# Designing a nanobody against Mobiluncus thioredoxin

The target is thioredoxin from Mobiluncus: MAVQVVTQENMASAMSDNDIVVLEFWASWCAPCRLFTPVYEQASIRNPDVYFGTVNTEEQKSLVSAAGIVSIPTLMIFRQSILVFREAGLLQGTQLDELLHQVRNLDMAQVSANRGVAAS

The starting nanobody binder, numbered sequentially along its chain, is: EVQLVESGGGLVQPGGSLTLSCAASGFNFGLRIMAWYRQAPGKKRELVAGITPVGRTVYMDSVKGRFTISRDNAKNSVYLQMNSLRAEDTAVYYCATYDGSYGGGPAFTGTPDLWGQGTLVTVSS

Predicted structure:
């Protein structure tokens, strides 16, 4: 699937329509973000079952605020609308592949149960 | 059940080395931030080193260059290689993790929600 632009308007459908969603938060002034672009695009080609989105932090201030983004690039990965990974900084394609391997192997019954059992 | 089990502590001479291990079970280790903390007698528990799911590391200043944190996701284990040990490194060392991969704040600034029982390291002549 080609990389999709994510906005406040389409975020909900992106989450509800896809099992795994990856979001990259970026800005045009961010040189590391430009280095990440080809890595992210190649990952989308290798993983056609995964929704790859980009969030322009200069245009989507409400999404940035809600996600608590304080540095860019930042990558977030959701499985079944549950946040399961977040890290700032550049990633290599092999790191992204390994993360997606881990996300695909999550026991989502356990993840959902842990989310319902708040601090214990 | 969720558990962290440390091993590898002991008595060592100044300048010596030890490797601490922490085996994790009952959760998805590969998406978790892992850390080593230590507590010396009469002191507060403090972060020694941390490692993210993608292998980025942080260290307290006094251990940089001497200690190395690593992880092996296939074995659900995190390690702390401690070299050039000093008397001030004497402490109980704890393996710890944070709920989820990373909360809404900066990495390593919250309190871990799961701790091991600890392993004692004594550096003495």
């Amino acid at each position: 699937m080609a990389v999709q632009v994510v906005t406040q308007e389409n975020m909900a459908s992106a989450m509800s329509d896809n099992d795994i969603v990856v979001l990259e938060f970026w800005a045009s002034w961010c040189a590391p973000c430009r280095l990440f672009t080809p890595v992210y695009e190649q990952a989308s080609i290798r993983n056609p079952d995964v929704y790859f989105g980009t969030v322009n932090t200069e245009e989507q201030k409400s999404l940035v605020s809600a996600a608590g983004i304080v540095s860019i690039p930042t990558l977030m990965i959701f499985r079944q609308s549950i946040l399961v990974f977040r890290e700032a900084g550049l990633l290599q394609g092999t790191q992204l592949d390994e993360l997606l391997h881990q996300v695909r192997n999550l026991d989502m019954a356990q993840v959902s149960a842990n989310r319902g059992v708040a601090a214990s | 059940e969720v558990q962290l089990v440390e091993s590898g502590g002991g008595l060592v001479q100044p300048g010596g080395s030890l490797t601490l291990s922490c085996a994790a079970s009952g959760f998805n280790f590969g998406l978790r931030i892992m850390a080593w903390y230590r507590q010396a007698p009469g002191k507060k528990r403090e972060l020694v080193a941390g490692i993210t799911p993608v292998g980025r590391t942080v260290y307290m200043d006094s251990v940089k260059g001497r200690f190395t944190i690593s992880r092996d996701n296939a074995k659900n284990s995190v390690y702390l290689q401690m070299n050039s040990l000093r008397a001030e490194d004497t402490a109980v060392y704890y393996c710890a993790t944070y709920d989820g991969s990373y909360g809404g704040g900066p990495a390593f600034t919250g309190t871990p929600d799961l701790w091991g029982q600890g392993t004692l390291v004594t550096v003495s002549s």

All structures and binding effects here are computed rather than measured, and may be mistaken.

1. The first mutant combines N28->T and P106->R and is predicted to bind better than the starting design. Binder T28 keeps the asparagine's contact with target L106 and adds target Q102, perhaps helped by its methyl group. Binder R106, replacing a proline with no steady contact, lies near the similarly charged target R86. Elsewhere, binder S101 gains contact with target V84, while binder T52 loses its hydrogen bond to target E87. Neither swap can take sole credit, and both are carried forward.

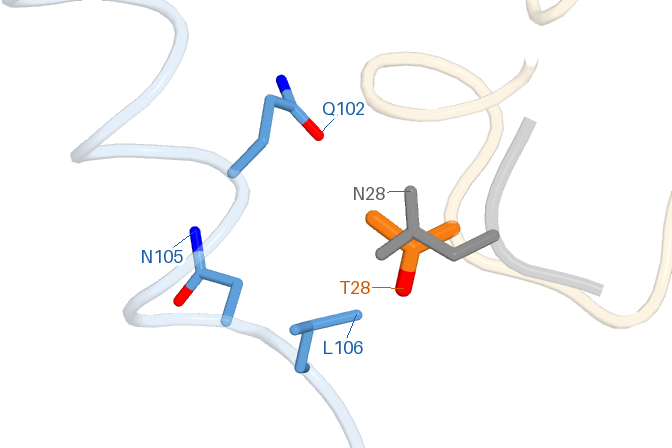
Binder swap N28->T beside target Q102, N105 and L106, with the old side chain gray, the new one orange and target residues blue. Dashes in these pictures mark polar contacts in a single prediction; a bond that most other predictions lack is treated as absent in the text.

2. With T28->N, Y102->G and R106->D, computed binding goes down. Binder position 28 gives up target Q102, and neither G102 nor D106 holds a steady contact, so the reversed charge yields no salt bridge to target R86. The binder also loses the salt bridge from D99 to target R115 and the backbone hydrogen bond from V54 to target Q95, which may explain the decline. The swaps are dropped.

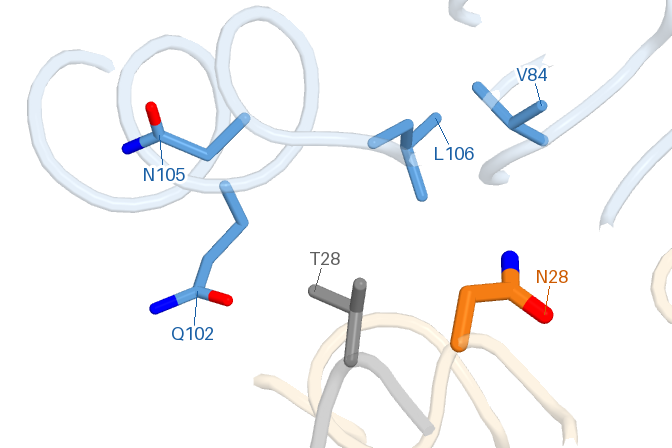
Binder swap T28->N with target V84, Q102, N105 and L106.

3. Together, P53->V, V54->L and G110->Q are predicted to stabilize the complex. In the binder's CDR2 loop, V53 rests against target F85 as the proline did. Binder L54 still meets target F85, L91 and L99, and its backbone hydrogen bond moves from target Q95 to E87. Binder T52 regains its bond to E87, while binder position 110 stays unengaged. The longer leucine may fill this hydrophobic patch better, although its effect is not isolated. All three swaps are kept.

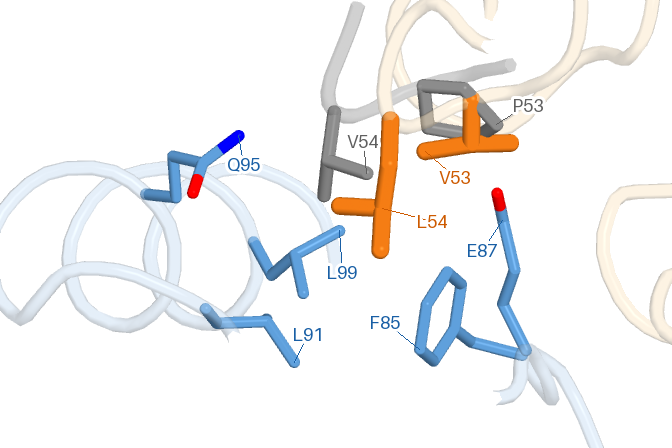
Binder swaps V54->L and P53->V with target F85, E87, L91, Q95 and L99.

4. The single swap L31->D is predicted to diminish binding sharply. In the best design so far, L31 of CDR1 nestles against target Q102, V103 and L106, whereas the mutant cannot be placed reliably on the target. A short, charged side chain probably pays heavily for shedding water against this largely nonpolar surface. Leucine stays.

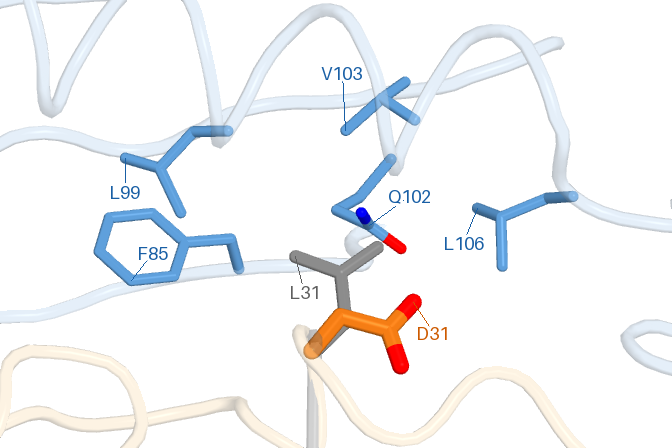
Binder swap L31->D, overlaid on the earlier design's pose, with target F85, Q102, V103 and L106.

5. A mutant carrying T28->A, L31->W and R56->M is expected to be a much weaker binder and is discarded. No dependable bound arrangement emerges, so only the old contacts offer clues. Methionine cannot reproduce the salt bridge from binder R56 to target E87, tryptophan may crowd target V103 and L106, and alanine offers that leucine less surface. Any of these could contribute.

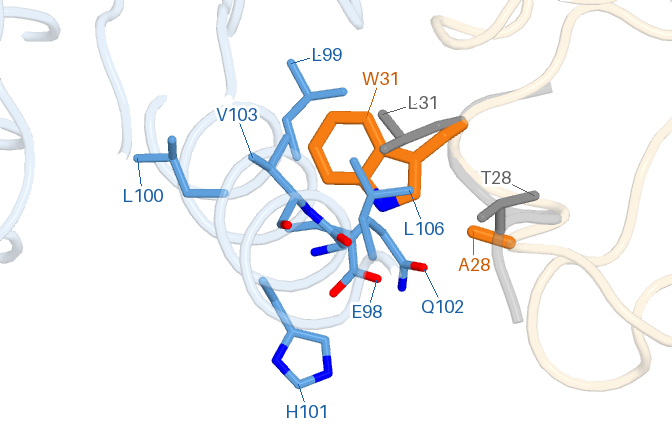
Binder swaps L31->W and T28->A, overlaid on the earlier design's pose, with target L99, Q102, V103 and L106.

6. Computed binding goes down steeply with L31->E, which is also rejected. The leucine's contacts with target Q102, V103 and L106 give way to an uncertain binding mode. Glutamate reaches farther than aspartate yet also fares badly, suggesting that the difficulty is charge more than length.

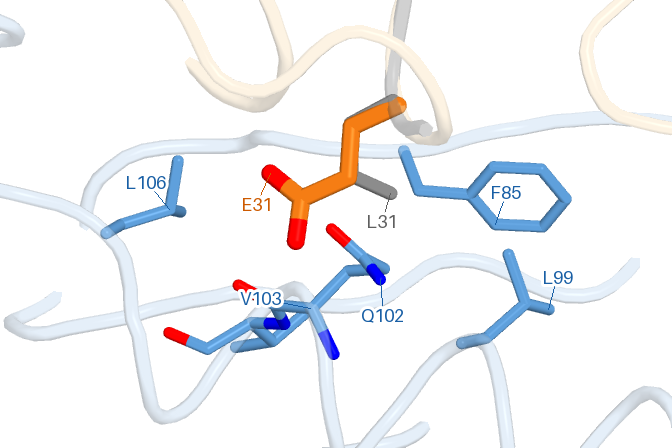
Binder swap L31->E, overlaid on the earlier design's pose, with target F85, Q102, V103 and L106.

7. On its own, T52->R is predicted to destabilize the complex greatly. Binder T52 sits against target E87 and hydrogen-bonds to it, while arginine only grazes it. The binder also loses L54's backbone bond to E87 and S101's contact with target V84. Despite its complementary charge, arginine seems too long for this spot, and threonine is retained.

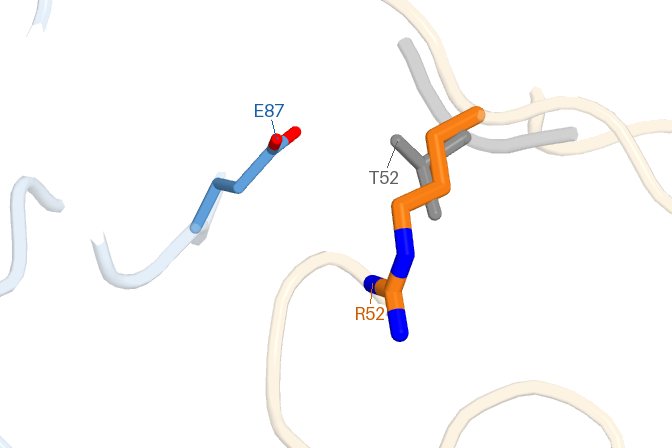
Binder swap T52->R with target E87.

8. The CDR3 swap Y102->R is predicted to boost binding. The tyrosine has no steady target contact in the best design so far, and the arginine merely brushes target R86. These contacts do not explain the gain. The swap is carried forward.

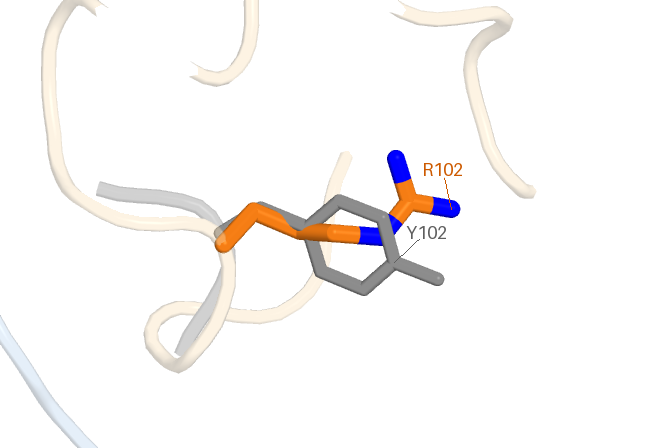
Binder swap Y102->R, with no target residue near enough to be drawn.

9. Combining F27->T, T28->E and T52->R gives a mutant predicted to bind worse than the best design so far. Binder position 27, previously unengaged, skims target N105, D107 and Q110. Binder position 28 trades packing against target Q102 and L106 for glancing contacts with L106, V111 and N114. Binder R52 lies against target E87 without threonine's hydrogen bond, and binder L54 loses its backbone bond there. The light new contacts apparently cannot repay these losses, and no swap is kept.

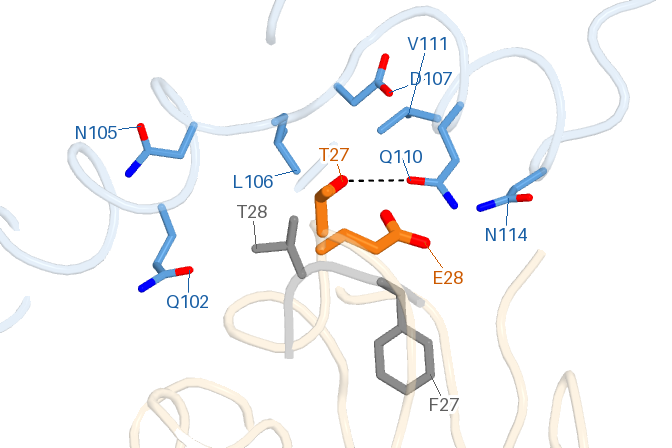
Binder swaps T28->E and F27->T with target Q102, N105, L106, D107, Q110, V111 and N114.

10. The swaps T52->N, L54->I and R56->Y are predicted to diminish binding severely, leaving no trustworthy model of the complex. All three original binder residues bond to target E87, and tyrosine lacks the charge for R56's salt bridge. Disruption of this network is a plausible cause, though the swaps cannot be judged separately. They are set aside.

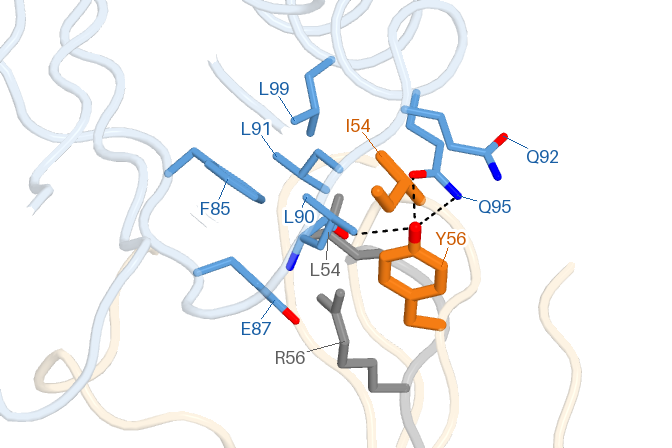
Binder swaps L54->I and R56->Y with target F85, E87, L90, L91 and Q95.

11. With T28->S and D99->W, the nanobody is expected to be a far weaker binder. Its S28 loses target Q102 and scarcely reaches target L106. Its W99 exchanges a salt bridge with target R115 for a faint contact with N114. Binder V53 gains a backbone bond to target E87, but binder G100 loses its backbone bond to target R86 and binder S101 leaves target V84, suggesting that CDR3 loosens. Both swaps are dropped.

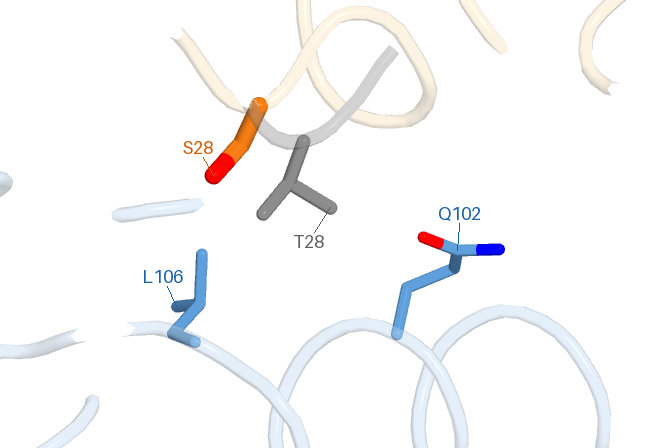
Binder swap T28->S with target Q102 and L106.

12. Pairing L31->V with V53->H is predicted to destabilize the complex strongly, and the mutant's placement is unresolved. Both original binder residues lean on target F85, with L31 also reaching target Q102, V103 and L106. Valine may be too short to span that patch, or histidine too polar beside F85. Neither is adopted.

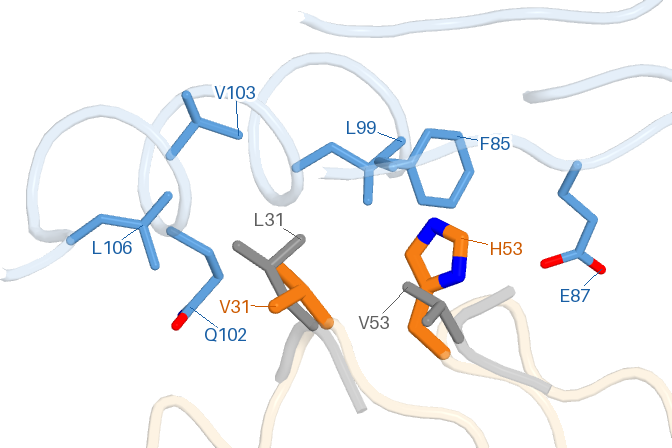
Binder swaps L31->V and V53->H, overlaid on the earlier design's pose, with target F85, E87, Q102, V103 and L106.

13. Computed binding goes down with R106->W. In the best design so far, binder R106 hydrogen-bonds to the backbone of target G68, despite lying near the positive target R86. Tryptophan rests on target V70 instead. The polar bond appears to be worth more than the new packing and the relief from repulsion, and arginine stays.

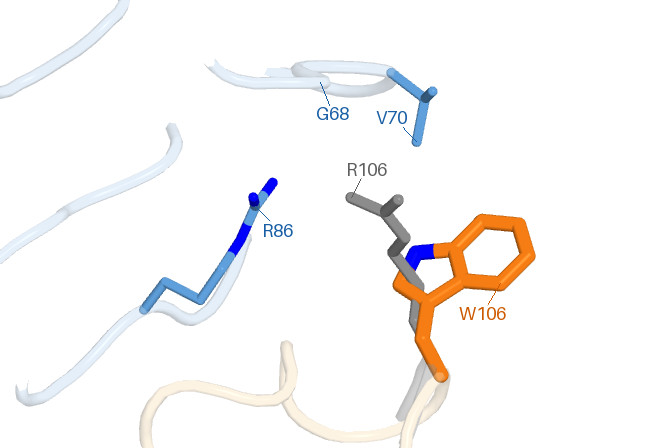
Binder swap R106->W with target G68, V70 and R86.

14. The mutant with L31->I, V53->W and L54->Y is predicted to bind far worse and is discarded. All three original binder residues touch target F85, but the new contacts cannot be modelled with confidence. Two adjacent aromatic side chains may overcrowd the patch, and isoleucine's different branching may also matter.

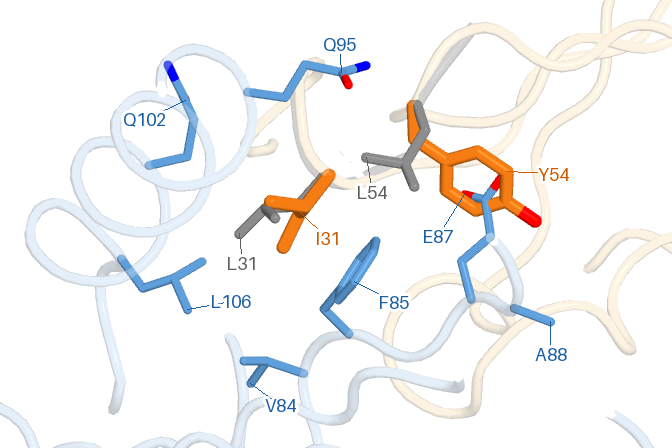
Binder swaps L54->Y and L31->I, overlaid on the earlier design's pose, with target F85, E87, Q95, Q102 and L106.

15. Introducing L54->I, S101->D and G104->A is predicted to diminish binding greatly. Binder I54 still covers the hydrophobic patch but lacks L54's backbone bonds to target E87 and Q95. Binder D101 turns a hydrogen bond with target R115 into a salt bridge, yet loses target V84. Binder A104 forfeits glycine's backbone bond to target R86. The lost backbone bonds probably outweigh the new charge pair, and the swaps are rejected.

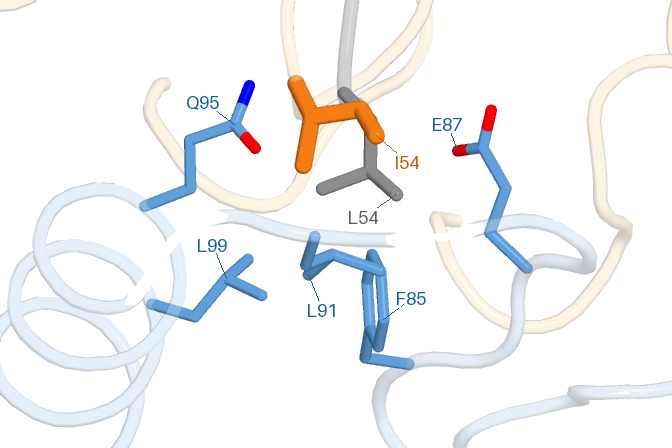
Binder swap L54->I with target F85, E87, L91, Q95 and L99.

16. After V53->I and D99->W, computed binding goes down sharply. Binder I53 keeps target F85 and adds a backbone bond to E87, while binder W99 meets target A118 instead of bridging to R115. As in mutant 11, binder G100 and S101 lose their holds on target R86 and V84. This repetition points to D99->W, though it is never tested alone. Neither swap is kept.

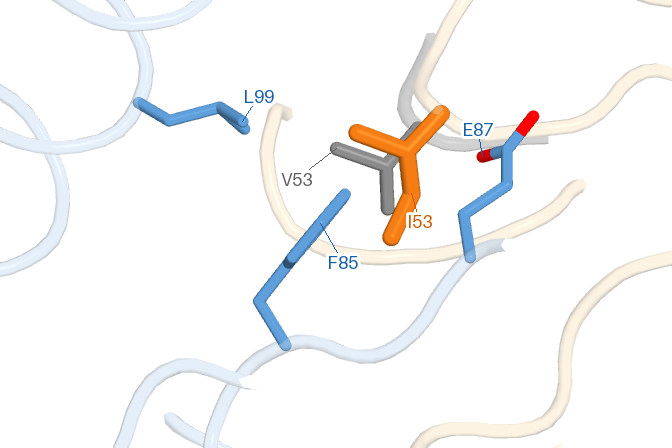
Binder swap V53->I with target F85, E87 and L99.

The best design overall is mutant 8, which carries N28->T, P53->V, V54->L, Y102->R, P106->R and G110->Q and is predicted to bind far better than the start, with a confidently modelled interface.

Its sequence is: EVQLVESGGGLVQPGGSLTLSCAASGFTFGLRIMAWYRQAPGKKRELVAGITVLGRTVYMDSVKGRFTISRDNAKNSVYLQMNSLRAEDTAVYYCATYDGSRGGGRAFTQTPDLWGQGTLVTVSS

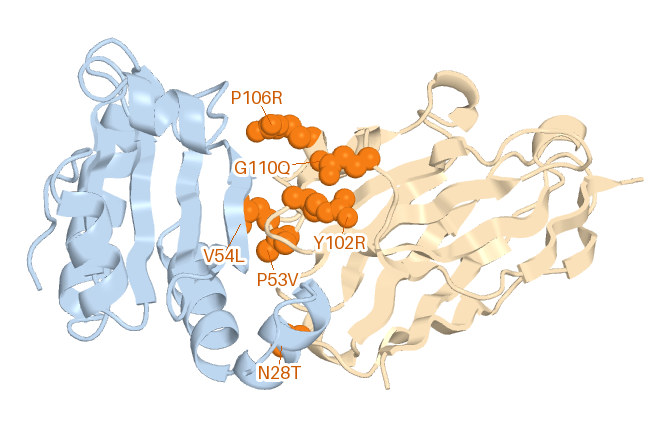
The whole final complex, with the target pale blue, the binder pale orange and side chains that differ from the start as orange spheres.

Against this target, the predictions favor medium-sized aliphatic side chains, binder L31, V53 and L54, on the hydrophobic surface around target F85, with binder T28 alongside at target Q102 and L106. At target E87, they favor a compact hydrogen-bonding T52, a positive R56 and a backbone bond from L54. In CDR3, the favored arrangement pairs an acidic D99 with target R115, sets a small S101 against target L83 and V84, and bonds G100 and G104 to the backbone of target R86. Arginine is favored at binder position 106, where it reaches the backbone of target G68, and at 102, for unclear reasons. The clearest binder changes to avoid are negative charge at 31, arginine at 52 and tryptophan at 106. Tryptophan at 99 and aromatic residues at 53, 54 and 56 also look unfavorable, although that evidence comes only from combined swaps.